User: What surface of the target does this minibinder cover? The target is the endoribonuclease YbeY from an unclassified Desulfotomaculum.

Target sequence: MPVYVSSFLEPGANNEEELVRVTVEAVREVLSWGKASDLAEVSVVFVSEEYIQYLNNLYRKVDSPTDVLAFAMQEGESLVSMEEELILGDVIIALAVAEKQSVEQGHSLEQEVACLVVHGVLHLLGHDHQTDEEETTMREIEKEILEKLGWNVA

Starting binder: SEEERDAARYERLYAEYFRARREKKLIQAIQALRRQGRIAIKTGDLEAVERLQRMLQEYVEEFGEGSDDAMALAQMVIGELENEARKRKLERQ

Predicted structure:
């Protein structure tokens, strides 16, 4: 399962090696949980608040920052490649927002990133939380996955 | 070798891009350039990164505002390519 992790942030701004490791592990756990193809491709990108706000406006028409943006491929646009990896989509994370949230929640930045990655990849797999029932189910799944990754979820 | 496989894949992705572009499959065309960009980044080919960025910018101008999803993806890929080009120039200083 190809997992691409990249950063638009200045080099050396954070503990990049640890964040990459946590991110790859989280993506792979969600894909395993969802029984995704071995060819499934996911990209995770760390960006600034300003950049994610820009993308959020383009993608969702919401001109505000967010902590995570999941950019799923539309059905029929290239979800299946007979020759190469199946692109599920992208998870975009505003690292500065994740830092603020980790302080508010009382857990490490690494745990917060894992939470956002799990949430984003579940969206790429087609899980949604438009109804109260869907939201409750998704949160239960997120908790299960995070606990398997070794995070102490309250 | 891995280098030969990467080069063959890079050329195949050119064909895929032009086919998808001709067929007006916006997402497929953009993803082909993105995958070429990942090869160029892996191999440290700054000239290729900059060329792919220009190709994608020109393609965005060609397809215009026809699809919000395609525009968002294209802008993210342009950002990835721009960021890599910037990192490489800083390393040379």
């Amino acid at each position: 399962m190809p997992v691409y992790v990249s950063s638009f942030l200045e080099p050396g701004a954070n503990n990049e090696e640890e964040l990459v490791r946590v991110t790859v592990e989280a993506v792979r756990e969600v894909l395993s949980w969802g029984k995704a193809s071995d060819l499934a491709e996911v990209s995770v990108v760390f960006v600034s608040e300003e950049y994610i706000q820009y993308l959020n406006n383009l993608y969702r028409k919401v001109d505000s920052p967010t902590d995570v943006l999941a950019f799923a491929m539309q059905e029929g646009e290239s979800l299946v490649s007979m020759e190469e990896e199946l692109i599920l989509g992208d998870v975009i994370i505003a690292l500065a927002v994740a830092e603020k949230q980790s302080v508010e929640q009382g857990h490490s930045l690494e745990q917060e990133v894992a939470c956002l990655v799990v949430h984003g990849v579940l969206h790429l797999l087609g899980h949604d939380h438009q109804t109260d029932e869907e939201e409750t189910t998704m949160r239960e799944i997120e908790k299960e996955i995070l606990e398997k990754l070794g995070w102490n979820v309250a | 070798s891995e280098e030969e496989r990467d080069a063959a894949r890079y050329e195949r992705l050119y064909a895929e891009y032009f086919r998808a572009r001709r067929e007006k499959k916006l997402i497929q065309a953009i993803q082909a350039l993105r995958r070429q960009g990942r090869i160029a980044i892996k191999t440290g080919d700054l000239e290729a990164v900059e060329r792919l960025q220009r190709m994608l910018q020109e393609y965005v101008e060609e397809f215009g505002e026809g699809s919000d999803d395609a525009m968002a993806l294209a802008q993210m890929v342009i950002g990835e390519l721009e960021n890599e080009a910037r990192k490489r120039k800083l390393e040379r200083q």

Model: It covers several strands, a neighboring helix rich in tyrosine and leucine, and an acidic loop. Binder helix 4 lies against the hydrophobic part, while arginines from helices 1 and 2 meet the acidic residues. All structures and binding outcomes here are computed predictions, not measurements.

User: Each round builds on the best design so far, the baseline. What does Ala72Ser do?

Model: It is predicted to impair binding severely. Binder Ala72, in helix 4, rests against target Tyr59 and Phe71, and the serine variant cannot be placed reliably. Burying a hydroxyl between those rings is probably costly.

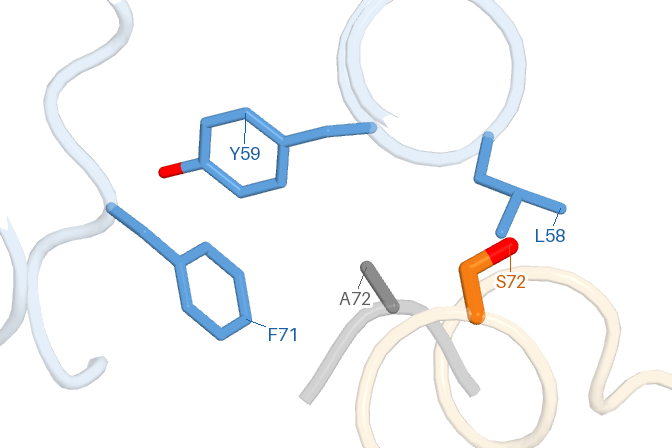
Ala72Ser laid onto the earlier pose, with the old side chain gray, the new one orange, and target Leu58, Tyr59 and Phe71 blue. Here and below, any dashes link polar atoms that lie close in one sampled model; the description keeps to bonds found in a majority of the models.

User: What about Leu13Arg/Asp69Asn/Leu73Met/Asn83Asp?

Model: The calculation strongly disfavors it. In the baseline, binder Asp69 touches target Tyr59 and Phe71, binder Asn83 hydrogen-bonds to the target's Ser7 backbone, and both leucines only graze the surface. No dependable complex emerges, and no single replacement can be blamed.

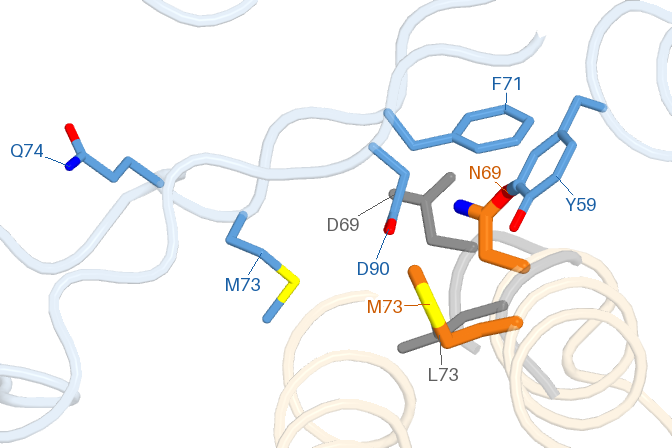
Asp69Asn/Leu73Met near target Tyr59, Phe71, Met73 and Asp90.

User: How does Ala72Leu fare?

Model: It is predicted to bind far more weakly, with no trustworthy placement. Since polar serine and bulky leucine both fare badly, the space beside target Tyr59 and Phe71 seems to need something small and nonpolar.

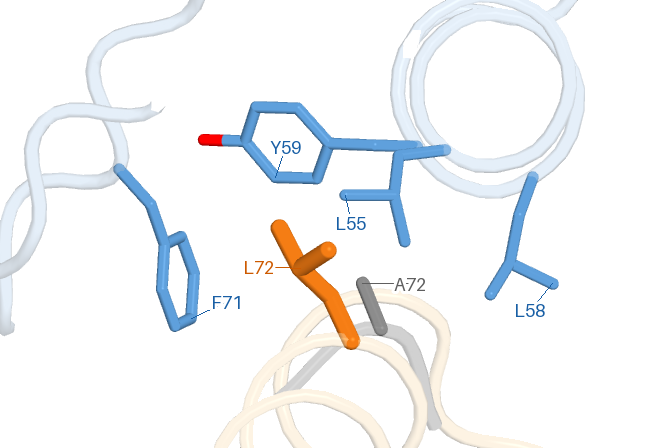
Ala72Leu among target Leu55, Leu58, Tyr59 and Phe71.

User: And Arg9Gln/Met76Lys/Glu80Met/Arg86Asn?

Model: This is far inferior by the score, and its docking is uncertain. It removes the binder's salt bridges to target Glu84, Glu85 and Glu10, alters a contact with target Phe8, and puts lysine where methionine met target Ile92. Lost charge pairing or a buried charge could be responsible.

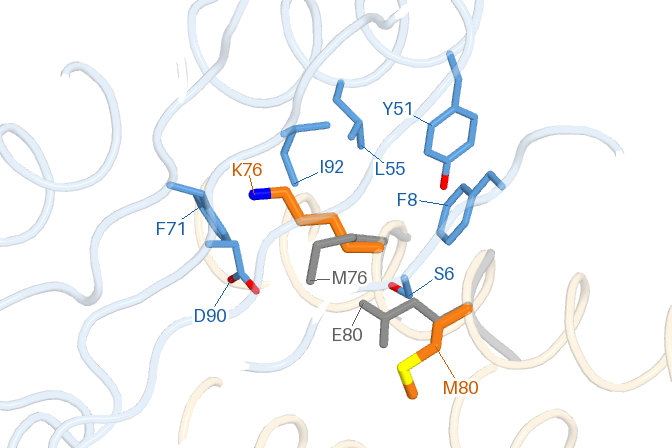
Met76Lys/Glu80Met laid onto the earlier pose, near target Phe8, Asp90 and Ile92.

User: What happens with Gln75Phe?

Model: It is predicted to diminish binding sharply. Binder Gln75, in helix 4, makes a backbone hydrogen bond with target Tyr51. Phenylalanine may be too bulky here, though without a reliable complex the cause stays open.

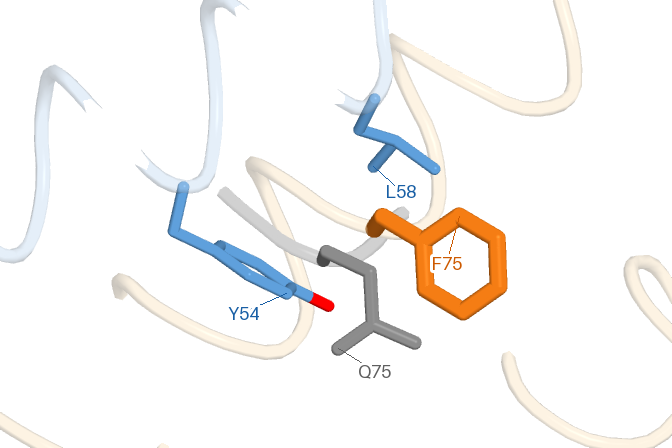
Gln75Phe beside target Tyr54 and Leu58.

User: And with Arg9Ala/Arg12Ile/Arg34Asn/Arg35Ala?

Model: The variant is heavily disfavored by the calculation and finds no convincing position. These binder arginines form salt bridges with target Glu84, Glu85, Asp90 and Glu41. Neutral side chains cannot, which suggests the positive cluster matters as a group.

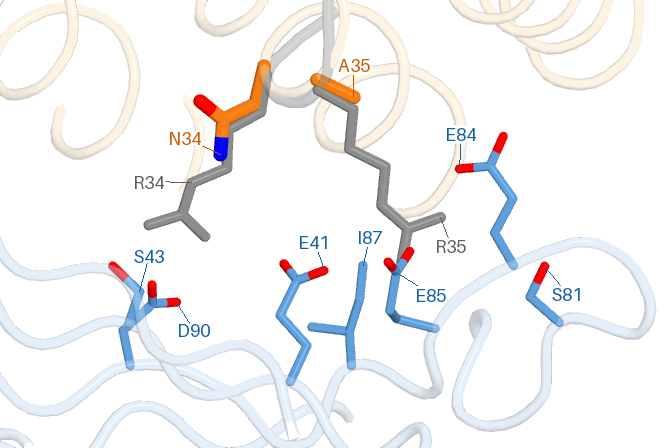
Arg34Asn/Arg35Ala laid onto the earlier pose, near target Glu41, Ser43, Glu85 and Asp90.

User: What does Asp69Glu do?

Model: It is predicted to impair binding greatly, leaving the arrangement unresolved. Binder Asp69 sits against target Tyr59 and Phe71, and an extra methylene may push its charge somewhere it has no partner.

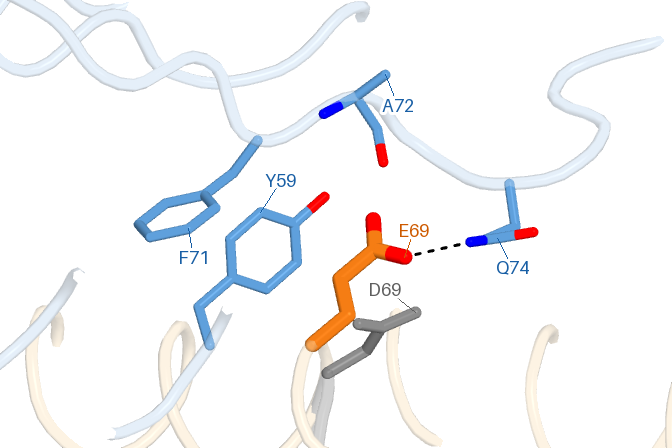
Asp69Glu near target Tyr59, Phe71 and Ala72.

User: How about Gln31Tyr?

Model: It is predicted to improve binding and becomes the baseline. Binder Gln31, in helix 2, touches target Ile87. Tyrosine keeps that contact, reaches target Met73 and hydrogen-bonds to target Asp90. A ring tipped with a hydroxyl plausibly suits this hydrophobic patch bordered by an acid.

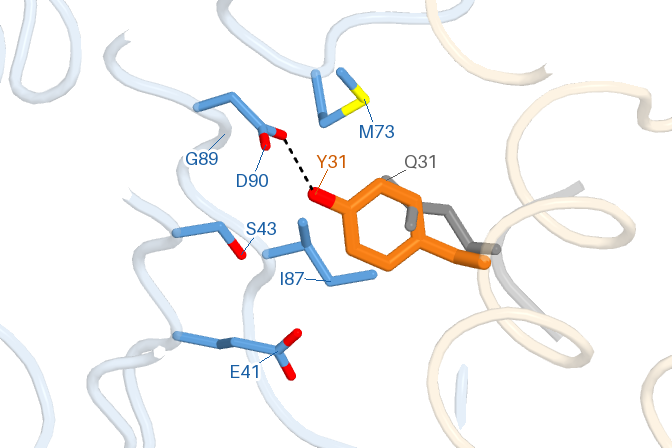
Gln31Tyr with target Met73, Ile87 and Asp90.

User: What comes of Tyr31Lys/Asp69Ser/Gly79Leu/Glu80Gln?

Model: By the score it is far inferior to the baseline, and no credible complex forms. It gives up the binder's new tyrosine and changes helix 4 residues facing target Tyr59, Phe8 and Ser6. Losing the ring may contribute, but the effects cannot be separated.

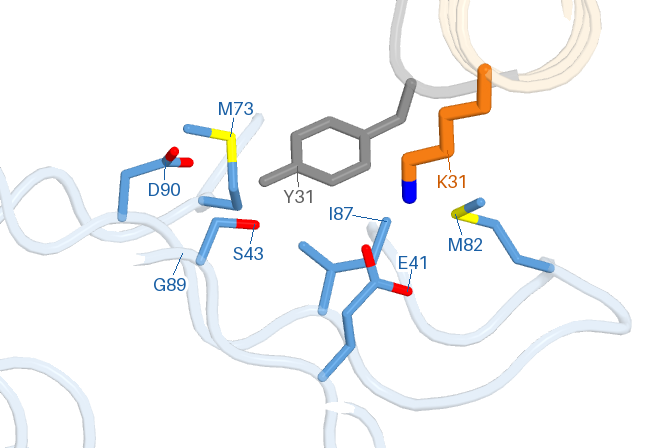
Tyr31Lys laid onto the earlier pose, near target Met73, Ile87 and Asp90.

User: And Phe18Met/Lys25Glu/Gly79Ala/Asn83Ile?

Model: This variant is predicted to bind more weakly. Binder Ala79 and Ile83 both touch target Phe8, but the asparagine's hydrogen bond to the target's Ser7 backbone is gone. Binder Met18 and Glu25 make no lasting contact.

The binder also shifts: its Arg35 loses target Glu41 and Ile87, and its Gln75 trades a hydrogen bond with target Tyr51 for one with Tyr54. Those losses may outweigh the added packing.

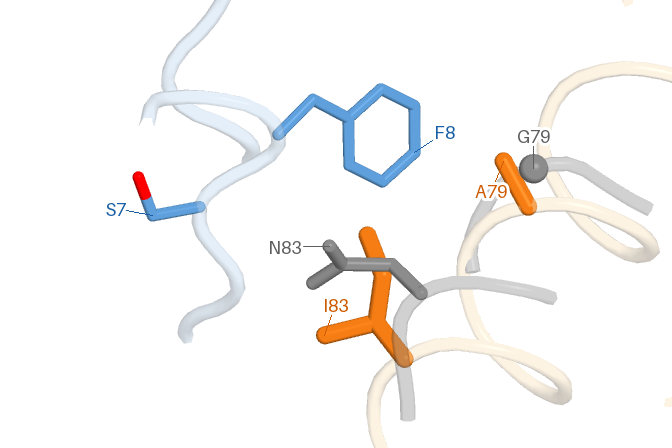
Gly79Ala/Asn83Ile beside target Ser7 and Phe8.

User: What about Arg9Lys/Ile27Leu/Arg38Ala/Glu80Asp?

Model: The calculation disfavors it by a wide margin and cannot settle its position. Binder Arg38 engages target Tyr4, Glu41 and Ser43, which alanine could hardly do, and shortening binder Glu80 may break its hydrogen bond to target Ser6. Neither is separated from the conservative replacements at 9 and 27.

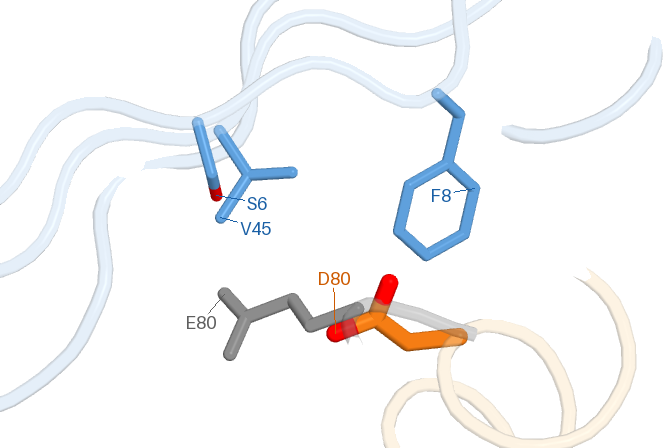
Glu80Asp near target Ser6, Phe8 and Val45.

User: How does Asp69Gln compare?

Model: It is superior by the score and is carried forward. Binder Gln69 stays against target Tyr59 and adds a hydrogen bond to the backbone of target Ala72. Elsewhere, binder Asp68, Gln75 and Met76 gain contacts with target Tyr59, Tyr54 and Val45 respectively, while Met76 leaves target Asp90. Glutamate has similar reach yet fared badly, so the neutral amide, which can donate a hydrogen bond, is the likely advantage.

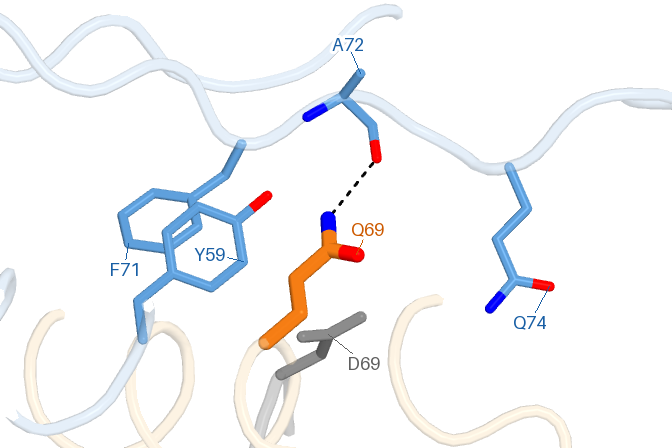
Asp69Gln with target Tyr59, Phe71 and Ala72.

User: What does Ala20Leu/Ile27Val/Met76Leu/Gly79Asp give?

Model: It is predicted to boost binding, and all four replacements enter the baseline. Binder Leu76 keeps methionine's contacts with target Val45, Leu55 and Ile92 and adds Phe8 and Phe71. Where glycine hardly reached, binder Asp79 meets target Phe8 and hydrogen-bonds to Tyr51. Binder Val27 settles against target Met73, while binder Leu20 has no steady partner.

Fuller packing may offset the hydrogen bonds that binder Gln75 loses to target Tyr51 and Tyr54, but the credit belongs to the set.

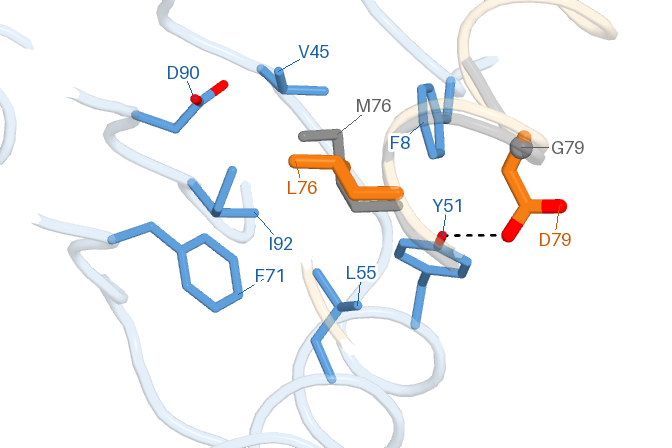
Met76Leu/Gly79Asp among target Phe8, Val45, Tyr51, Leu55, Phe71 and Ile92.

User: And Gln75His?

Model: It is about level by the score, so glutamine stays. Both side chains lie against target Tyr54 and Leu58. A few contacts disappear elsewhere, including the salt bridge from binder Arg35 to target Glu85, at no evident cost. Histidine is smaller and more polar than phenylalanine, which may explain the tolerance, although the baseline has also changed.

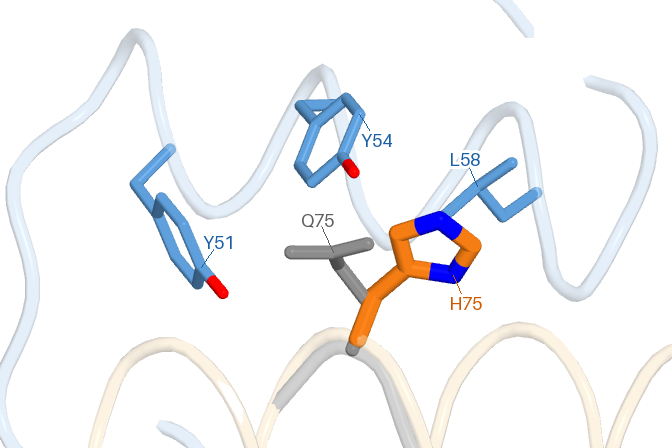
Gln75His beside target Tyr51, Tyr54 and Leu58.

User: What about Leu46Tyr?

Model: Predicted binding is essentially unchanged, and the baseline stands. Neither side chain at this position in binder helix 3 keeps contact with the target.

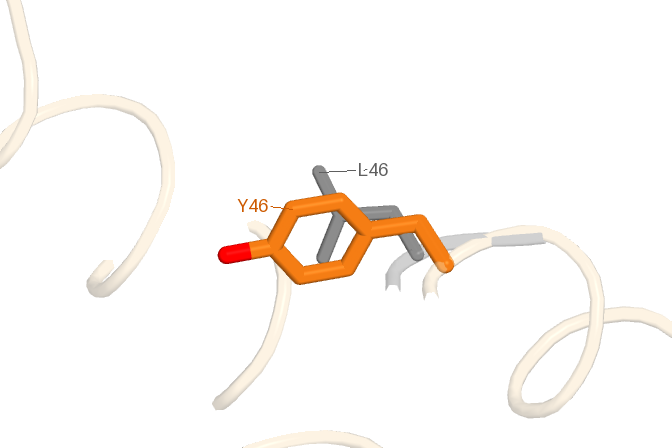
Leu46Tyr, with no target residue near enough to draw.

User: How does Lys25Leu/Tyr31Trp/Arg35Lys/Gln69Glu do?

Model: It is predicted to diminish binding and is not kept. Binder Trp31 touches more of the surface but lacks the hydrogen bond to target Asp90. Binder Lys35 retains the salt bridges but leaves target Ile87, and binder Glu69 loses the bond to the target's Ala72 backbone. Binder Leu25, in a loop, makes no steady contact.

Binder Arg9 and Glu80 also lose target Glu85 and Ser6 respectively. The missing polar contacts may together explain the decline.

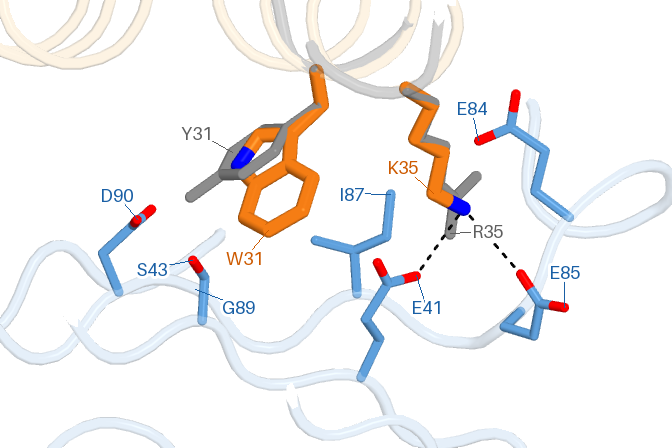
Tyr31Trp/Arg35Lys near target Glu41, Glu85, Ile87 and Asp90.

User: Which design is best overall?

Model: The one carrying Ala20Leu/Ile27Val/Gln31Tyr/Asp69Gln/Met76Leu/Gly79Asp. It is far superior to the start by the score, and its interface is confidently predicted.

Final binder: SEEERDAARYERLYAEYFRLRREKKLVQAIYALRRQGRIAIKTGDLEAVERLQRMLQEYVEEFGEGSDQAMALAQLVIDELENEARKRKLERQ

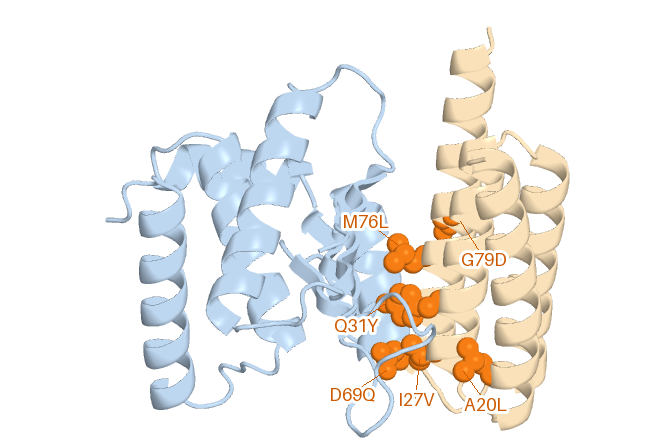
The whole final complex, with the target pale blue, the binder pale orange and side chains that differ from the start as orange spheres.

User: What does this target want from a binder?

Model: The predictions favor side chains that combine packing with a hydrogen bond. The clearest cases, each supported by a single replacement, are binder Tyr31, which touches target Met73 and Ile87 while bonding to Asp90, and binder Gln69, which touches target Tyr59 while bonding to the target's Ala72 backbone.

Along binder helix 4, they favor a small nonpolar alanine at 72 and accept glutamine or histidine at 75. Leucine at 76 in the hydrophobic patch and aspartate at 79 beside target Tyr51 are supported only as part of a group. The same holds for binder arginines 9, 12, 34, 35 and 38, which face target Glu41, Glu84, Glu85 and Asp90.

In the binder, the predictions argue against serine or leucine at 72, glutamate at 69 and phenylalanine at 75. Less directly, they also discourage putting a charge at 76 or stripping the arginines that meet the target's acidic surface.